Changing a nanobody against a DUF4258 domain-containing protein

The target is a bacterial DUF4258 domain-containing protein: MRIKFSRHAKRRAKLYRLSLLAIENVLKKENLSLGKHEIVEEMEGQKFPIKIVVSVEEDTVIVITAYPLKRRKKKR

The starting nanobody, numbered sequentially along its chain, is: EVQLQASGGGLVQAGGSLRLSCAASRSLSSMNVEGWYRQAPGKQRELVASINMFGSTNYPDSVKGRFAISRDNAENTVYLQMNSLKPEDTAVYYCNTVTLRGEEFWGQGTQVTVSS

Every structure and effect described here is a prediction, and none comes from a binding measurement.

Step 1 makes two changes in the binder's CDR1, Asn32Ser and Val33Thr, and the pair is predicted to be neutral. Ser32 keeps the hydrogen bond to the backbone of target Leu32 but gives up asparagine's packing against target Asn31 and Leu32. Thr33, similar in shape to valine, still rests against target Asn31. The starting design remains the baseline.

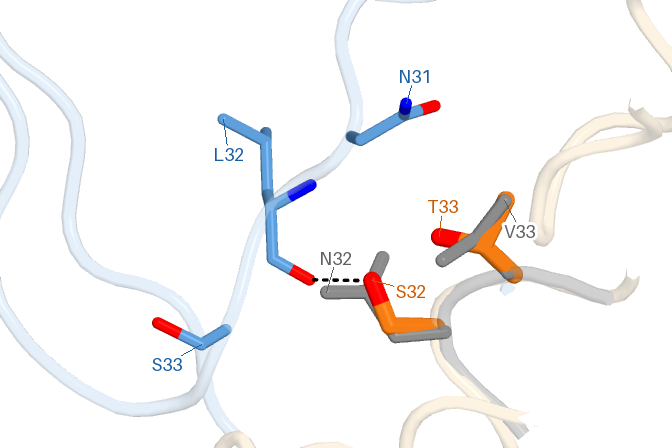
Asn32Ser and Val33Thr beside target Asn31, Leu32 and Ser33, with old side chains gray, new ones orange and target residues blue. Each close-up shows one of several predicted models, with close polar atoms joined by dashes; the text follows the consensus of the predictions, so the two can differ.

Step 2 is Ser56Tyr in CDR2, and predicted affinity is higher. The serine's hydrogen bond to the backbone of target Lys28 gives way to a ring lying against target Lys29, in a helix. Lysine's long hydrocarbon stem suits an aromatic partner, which may outweigh the lost bond. Tyr56 joins the baseline.

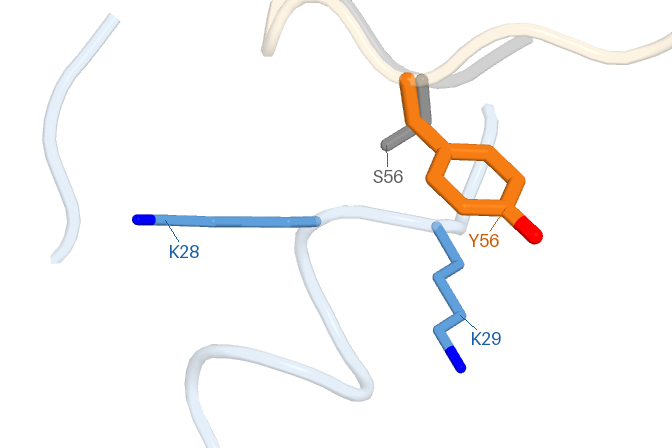
Ser56Tyr with target Lys28 and Lys29.

Step 3, Asn32Tyr, is predicted to be strongly deleterious. The tyrosine touches target Asn31 and Leu32 but loses the hydrogen bond to the latter's backbone. A bulky ring probably fits this target loop less well than a small polar group.

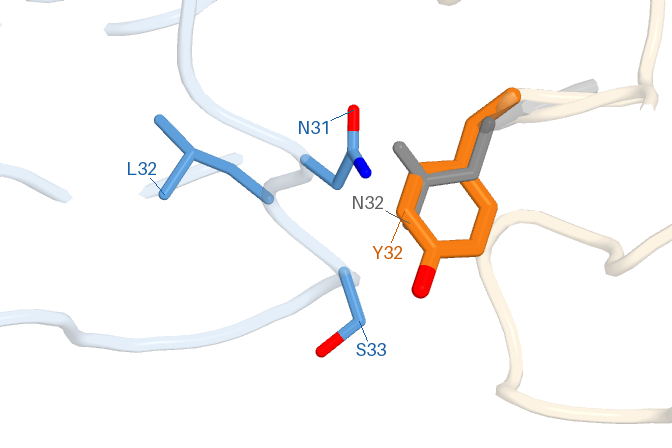
Asn32Tyr with target Asn31, Leu32 and Ser33.

Step 4 combines Val33Glu with Leu100Ile in CDR3, and the variant is expected to be a much weaker binder. It cannot be placed reliably on the target. In the baseline, Val33 meets target Asn31, while Leu100 contacts target Met1, Leu34 and Glu58 and forms a backbone-to-backbone hydrogen bond with Leu34. The added charge, the altered branching or both could be responsible.

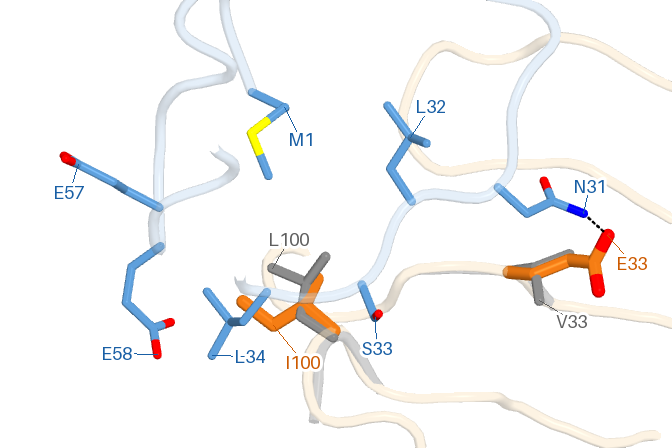
Leu100Ile and Val33Glu with target Met1, Asn31 to Leu34, Glu57 and Glu58.

Step 5 pairs Asn32Ser with Met53Ile in CDR2, and the design is predicted to bind better. Ser32 again holds the backbone of target Leu32 while losing touch with Asn31. Ile53 takes over methionine's contact with target Met1, where a stiffer hydrophobic side chain may settle more easily. The neutral result of step 1 hints that isoleucine supplies the gain, but it is not tested alone. Both changes enter the baseline.

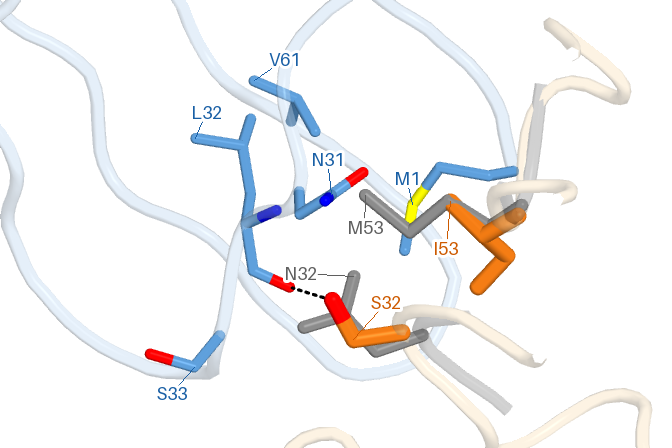
Asn32Ser and Met53Ile with target Met1, Asn31, Leu32, Ser33 and Val61.

Step 6 introduces Ile53Tyr and Leu100Tyr, and predicted affinity is far lower. Tyr53 keeps target Met1, reaches Asn31 and Leu32, and hydrogen-bonds to the Leu32 backbone. Tyr100 retains the packing and backbone bond with target Leu34 but loses Met1. The binder shifts, its Asn52 gaining a hydrogen bond to target Asn31 and its Ser32 losing the one to target Leu32. Two large rings may crowd the area around target Met1, so new contacts need not mean a better fit.

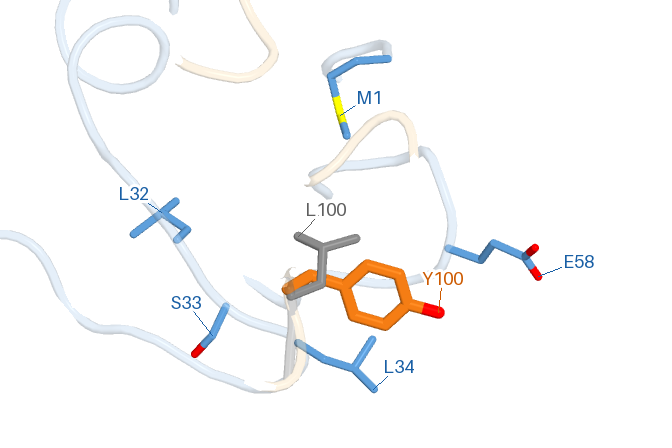
Leu100Tyr with target Met1, Leu32, Ser33, Leu34 and Glu58.

In step 7, Phe54Ser in CDR2 is predicted to be highly deleterious. Phenylalanine sits against target Met1, Ile3 and Lys28, bridging a loop, a strand and a helix, and with serine the model finds no convincing binding position. A small hydroxyl-bearing side chain presumably cannot cover this largely hydrophobic patch.

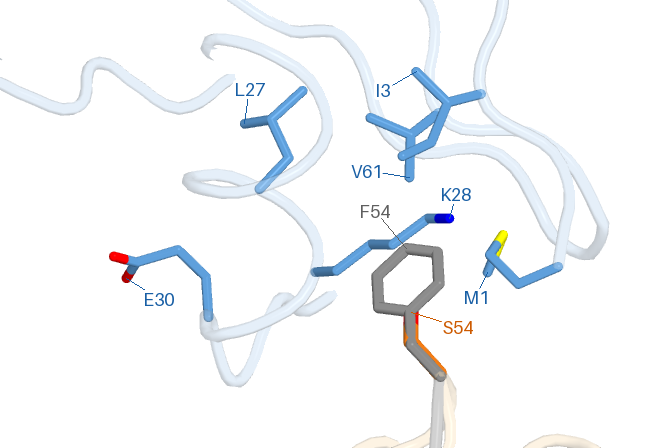
Phe54Ser, laid onto the earlier design's pose, with target Met1, Ile3, Leu27, Lys28, Glu30 and Val61.

Step 8 makes Val33Asn and Leu100Gly, and the result is predicted to bind much worse. No dependable complex emerges. Glycine removes the side chain that lies against target Met1 and Leu34 and may loosen the backbone that bonds to Leu34. That is a plausible cause, although the asparagine replacing valine next to target Asn31 may contribute.

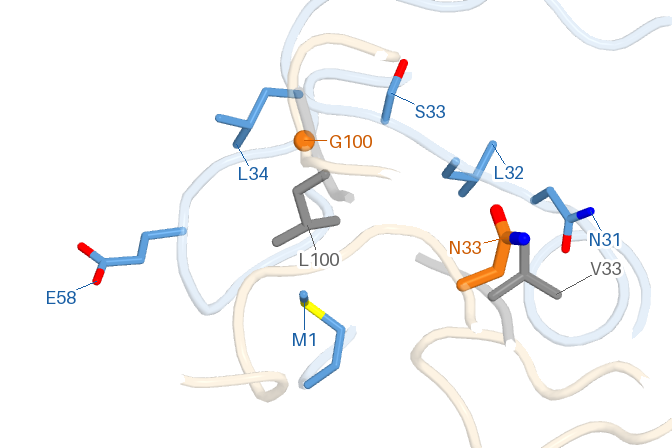
Leu100Gly and Val33Asn with target Met1, Asn31 to Leu34, and Glu58.

Step 9 tries Leu100Ile with Arg101Lys, both in CDR3, and predicted affinity is lower. Ile100 preserves the backbone bond to target Leu34 and touches Met1, Ser33, Leu34 and Glu58. Lys101 leans on target Leu34, which the arginine only grazes. These contacts do not explain the loss. Since isoleucine allows a defined complex here, Glu33 becomes the likelier cause of the greater damage in step 4.

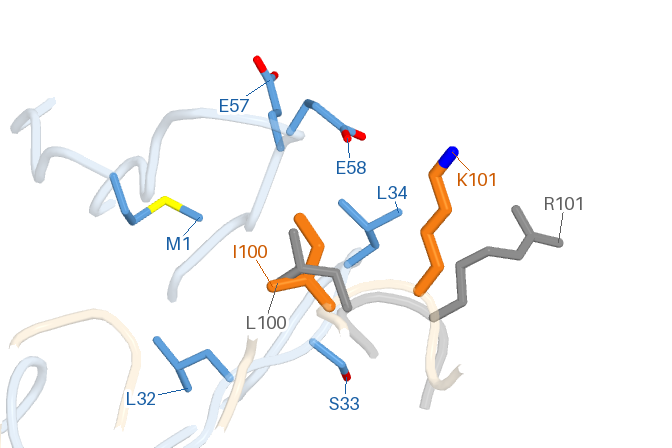
Leu100Ile and Arg101Lys with target Met1, Leu32 to Leu34, Glu57 and Glu58.

Step 10, Phe54Leu with Arg101Leu, gives what is expected to be a far weaker binder. Its placement on the target is uncertain. Leucine is hydrophobic but lacks the broad, flat face that Phe54 offers target Met1, Ile3 and Lys28. Arg101 has little contact to lose, so suspicion falls on position 54, though the loss of charge may also matter.

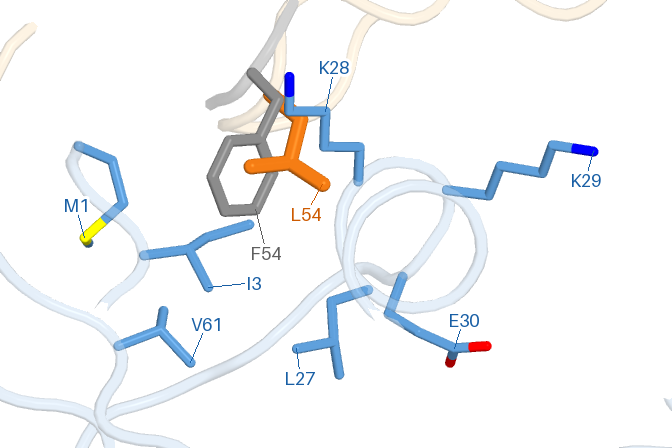
Phe54Leu, laid onto the earlier design's pose, with target Met1, Ile3, Leu27 to Glu30, and Val61.

Step 11 is Ser30Arg in CDR1, which is predicted to be neutral. The serine has no lasting contact with the target, whereas arginine reaches target Glu58 and forms a salt bridge. The cost of shedding water and ordering a long side chain may cancel the attraction. The baseline keeps Ser30.

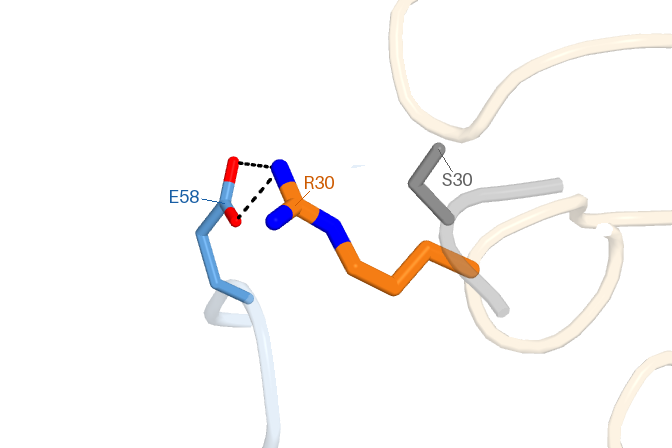
Ser30Arg with target Glu58.

With Tyr56Trp in step 12, predicted affinity is much lower. Tyrosine lies along target Lys29, but the tryptophan variant yields no trustworthy arrangement of the two proteins. Being aromatic is apparently not enough, and the wider double ring may not fit beside the helix.

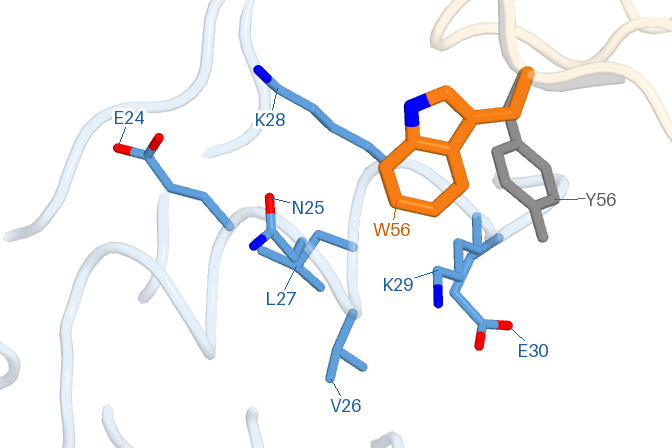
Tyr56Trp, laid onto the earlier design's pose, with target Glu24 to Glu30.

Step 13, Phe54Tyr, is predicted to be severely deleterious. Adding just a hydroxyl leaves the binder without a well-defined place on the target. The patch formed by target Met1, Ile3 and Lys28 may offer that group neither room nor a partner. Together with the serine and leucine variants, this suggests a need for a nonpolar ring of phenylalanine's size.

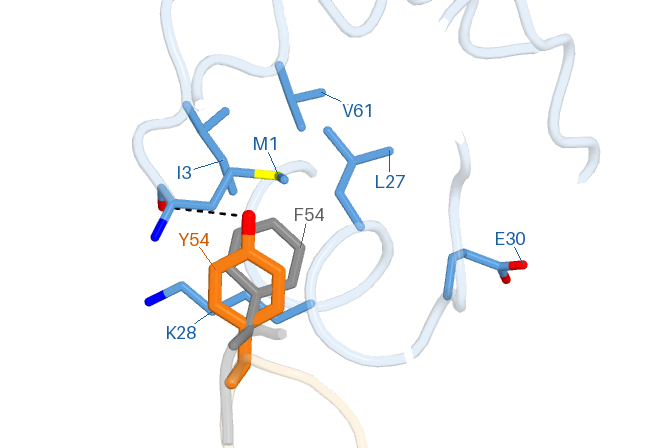
Phe54Tyr with target Met1, Ile3, Leu27, Lys28, Glu30 and Val61.

Step 14 makes Ser32Asn and Val33His, and the pair is predicted to be beneficial. The restored Asn32 touches target Asn31, now without the hydrogen bond to target Leu32. His33 keeps valine's contact with target Asn31 and adds a hydrogen bond to it. A ring that both packs and bonds suits this polar residue and may explain the gain, although the two changes are not separated. Both are carried into the baseline.

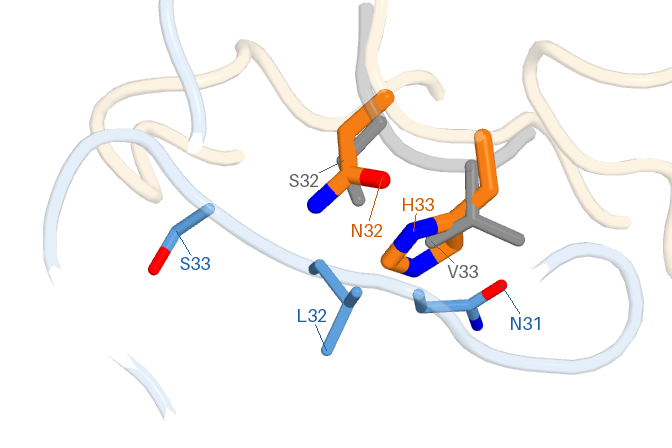
Ser32Asn and Val33His with target Asn31, Leu32 and Ser33.

Step 15 combines His33Val and Tyr56Thr, and the design is predicted to bind far worse. Val33 still touches target Asn31 but cannot hydrogen-bond to it. Thr56 bonds to the backbone of target Lys28, as serine once did, and contacts Lys29, though with less surface to offer than a ring. Each change removes a feature associated with an earlier gain, so both may contribute.

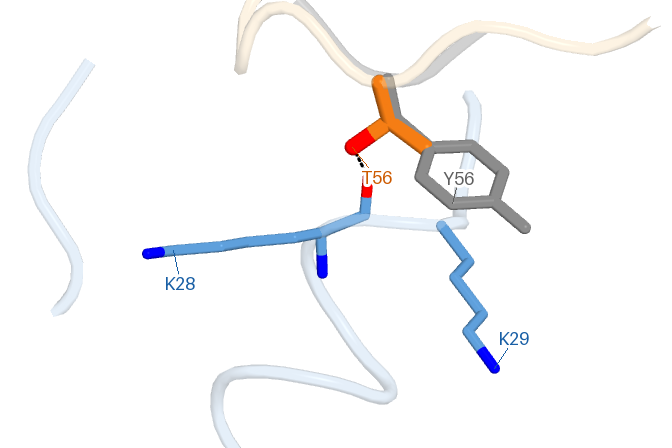
Tyr56Thr with target Lys28 and Lys29.

In step 16, Asn52Gly and Tyr56Arg, both in CDR2, are expected to make a much weaker binder. The model no longer settles on a binding position. Glycine lacks the amide with which Asn52 hydrogen-bonds to the backbone of target Lys28 and Glu30, and arginine swaps the ring on target Lys29 for a like charge. Either could account for the loss.

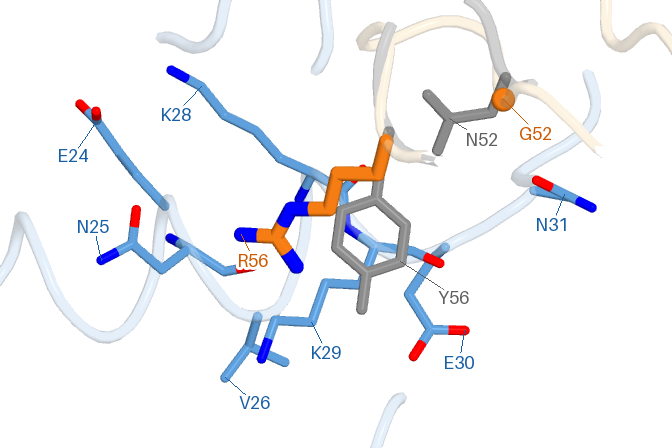
Tyr56Arg and Asn52Gly, laid onto the earlier design's pose, with target Glu24 to Val26 and Lys28 to Asn31.

Step 17 brings Asn52Asp together with Arg101Gly, and predicted affinity is far lower. Again the complex is poorly defined. Aspartate has asparagine's shape but cannot donate hydrogen bonds, which probably matters against the backbone of target Lys28 and Glu30. Glycine also removes the contact that Arg101 makes with target Leu34 in this baseline, so the cause is not isolated.

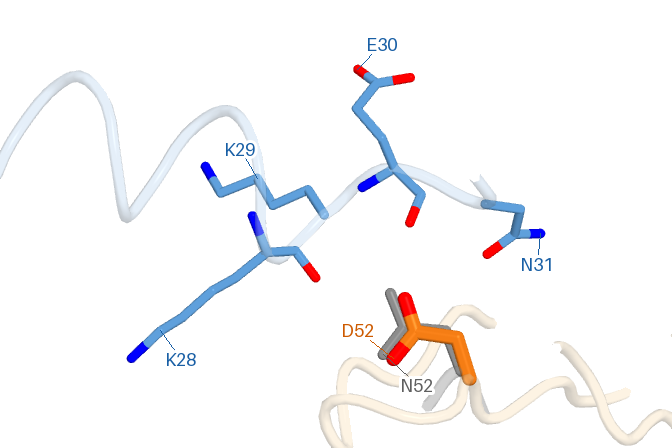
Asn52Asp, laid onto the earlier design's pose, with target Lys28 to Asn31.

Step 18, Asn32Lys with Arg101His, is predicted to be strongly deleterious. Lys32 keeps target Asn31, adds Leu32 and hydrogen-bonds to Ser33. His101 stays against target Leu34, and binder Leu100 gains a backbone hydrogen bond to target Ser33. The contacts leave the loss unexplained, though it agrees with the poor showing of a large residue at position 32 in step 3.

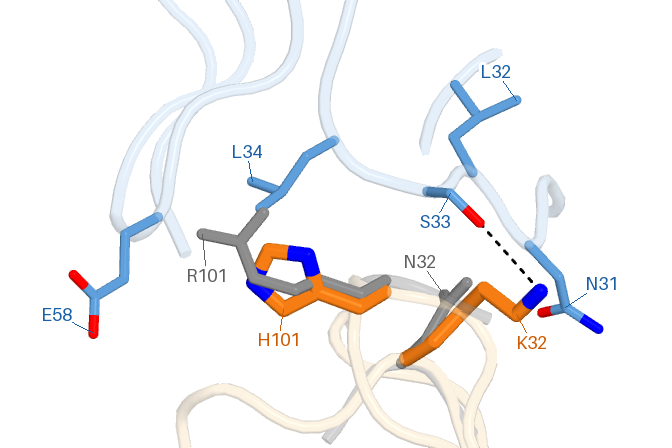
Asn32Lys and Arg101His with target Asn31 to Leu34 and Glu58.

The best design is the baseline from step 14, which differs from the start by Val33His, Met53Ile and Ser56Tyr. It is expected to be a much stronger binder than the starting nanobody, and its interface is modelled with confidence.

Its sequence is: EVQLQASGGGLVQAGGSLRLSCAASRSLSSMNHEGWYRQAPGKQRELVASINIFGYTNYPDSVKGRFAISRDNAENTVYLQMNSLKPEDTAVYYCNTVTLRGEEFWGQGTQVTVSS

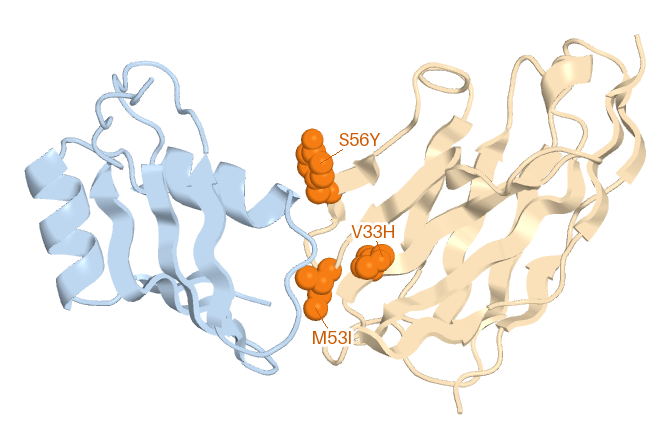
The whole final complex, with the target pale blue, the binder pale orange and side chains that differ from the start as orange spheres.

The predictions favor a CDR2 with phenylalanine at 54 on target Met1, Ile3 and Lys28, tyrosine at 56 along target Lys29, and an aliphatic residue such as isoleucine at 53 against target Met1. The preferences at 54 and 56 are the best supported, because single changes test them. Asparagine at 52 appears to anchor the loop to the backbone of target Lys28 and Glu30. In CDR1 they favor a small polar residue at 32 and histidine at 33, hydrogen-bonding to target Asn31. In CDR3 they favor leucine at 100, against target Met1 and Leu34 and backbone-bonded to the latter, with arginine kept at 101.

They disfavor tyrosine at 32, tryptophan at 56, and serine or tyrosine at 54. Paired changes also caution against leucine at 54, acidic residues at 33 or 52, glycine at 52, 100 or 101, and tyrosines at 53 and 100 together. An added salt bridge from position 30 to target Glu58 brings no clear predicted gain. This target appears to reward side chains of closely matched size and shape more than extra contacts.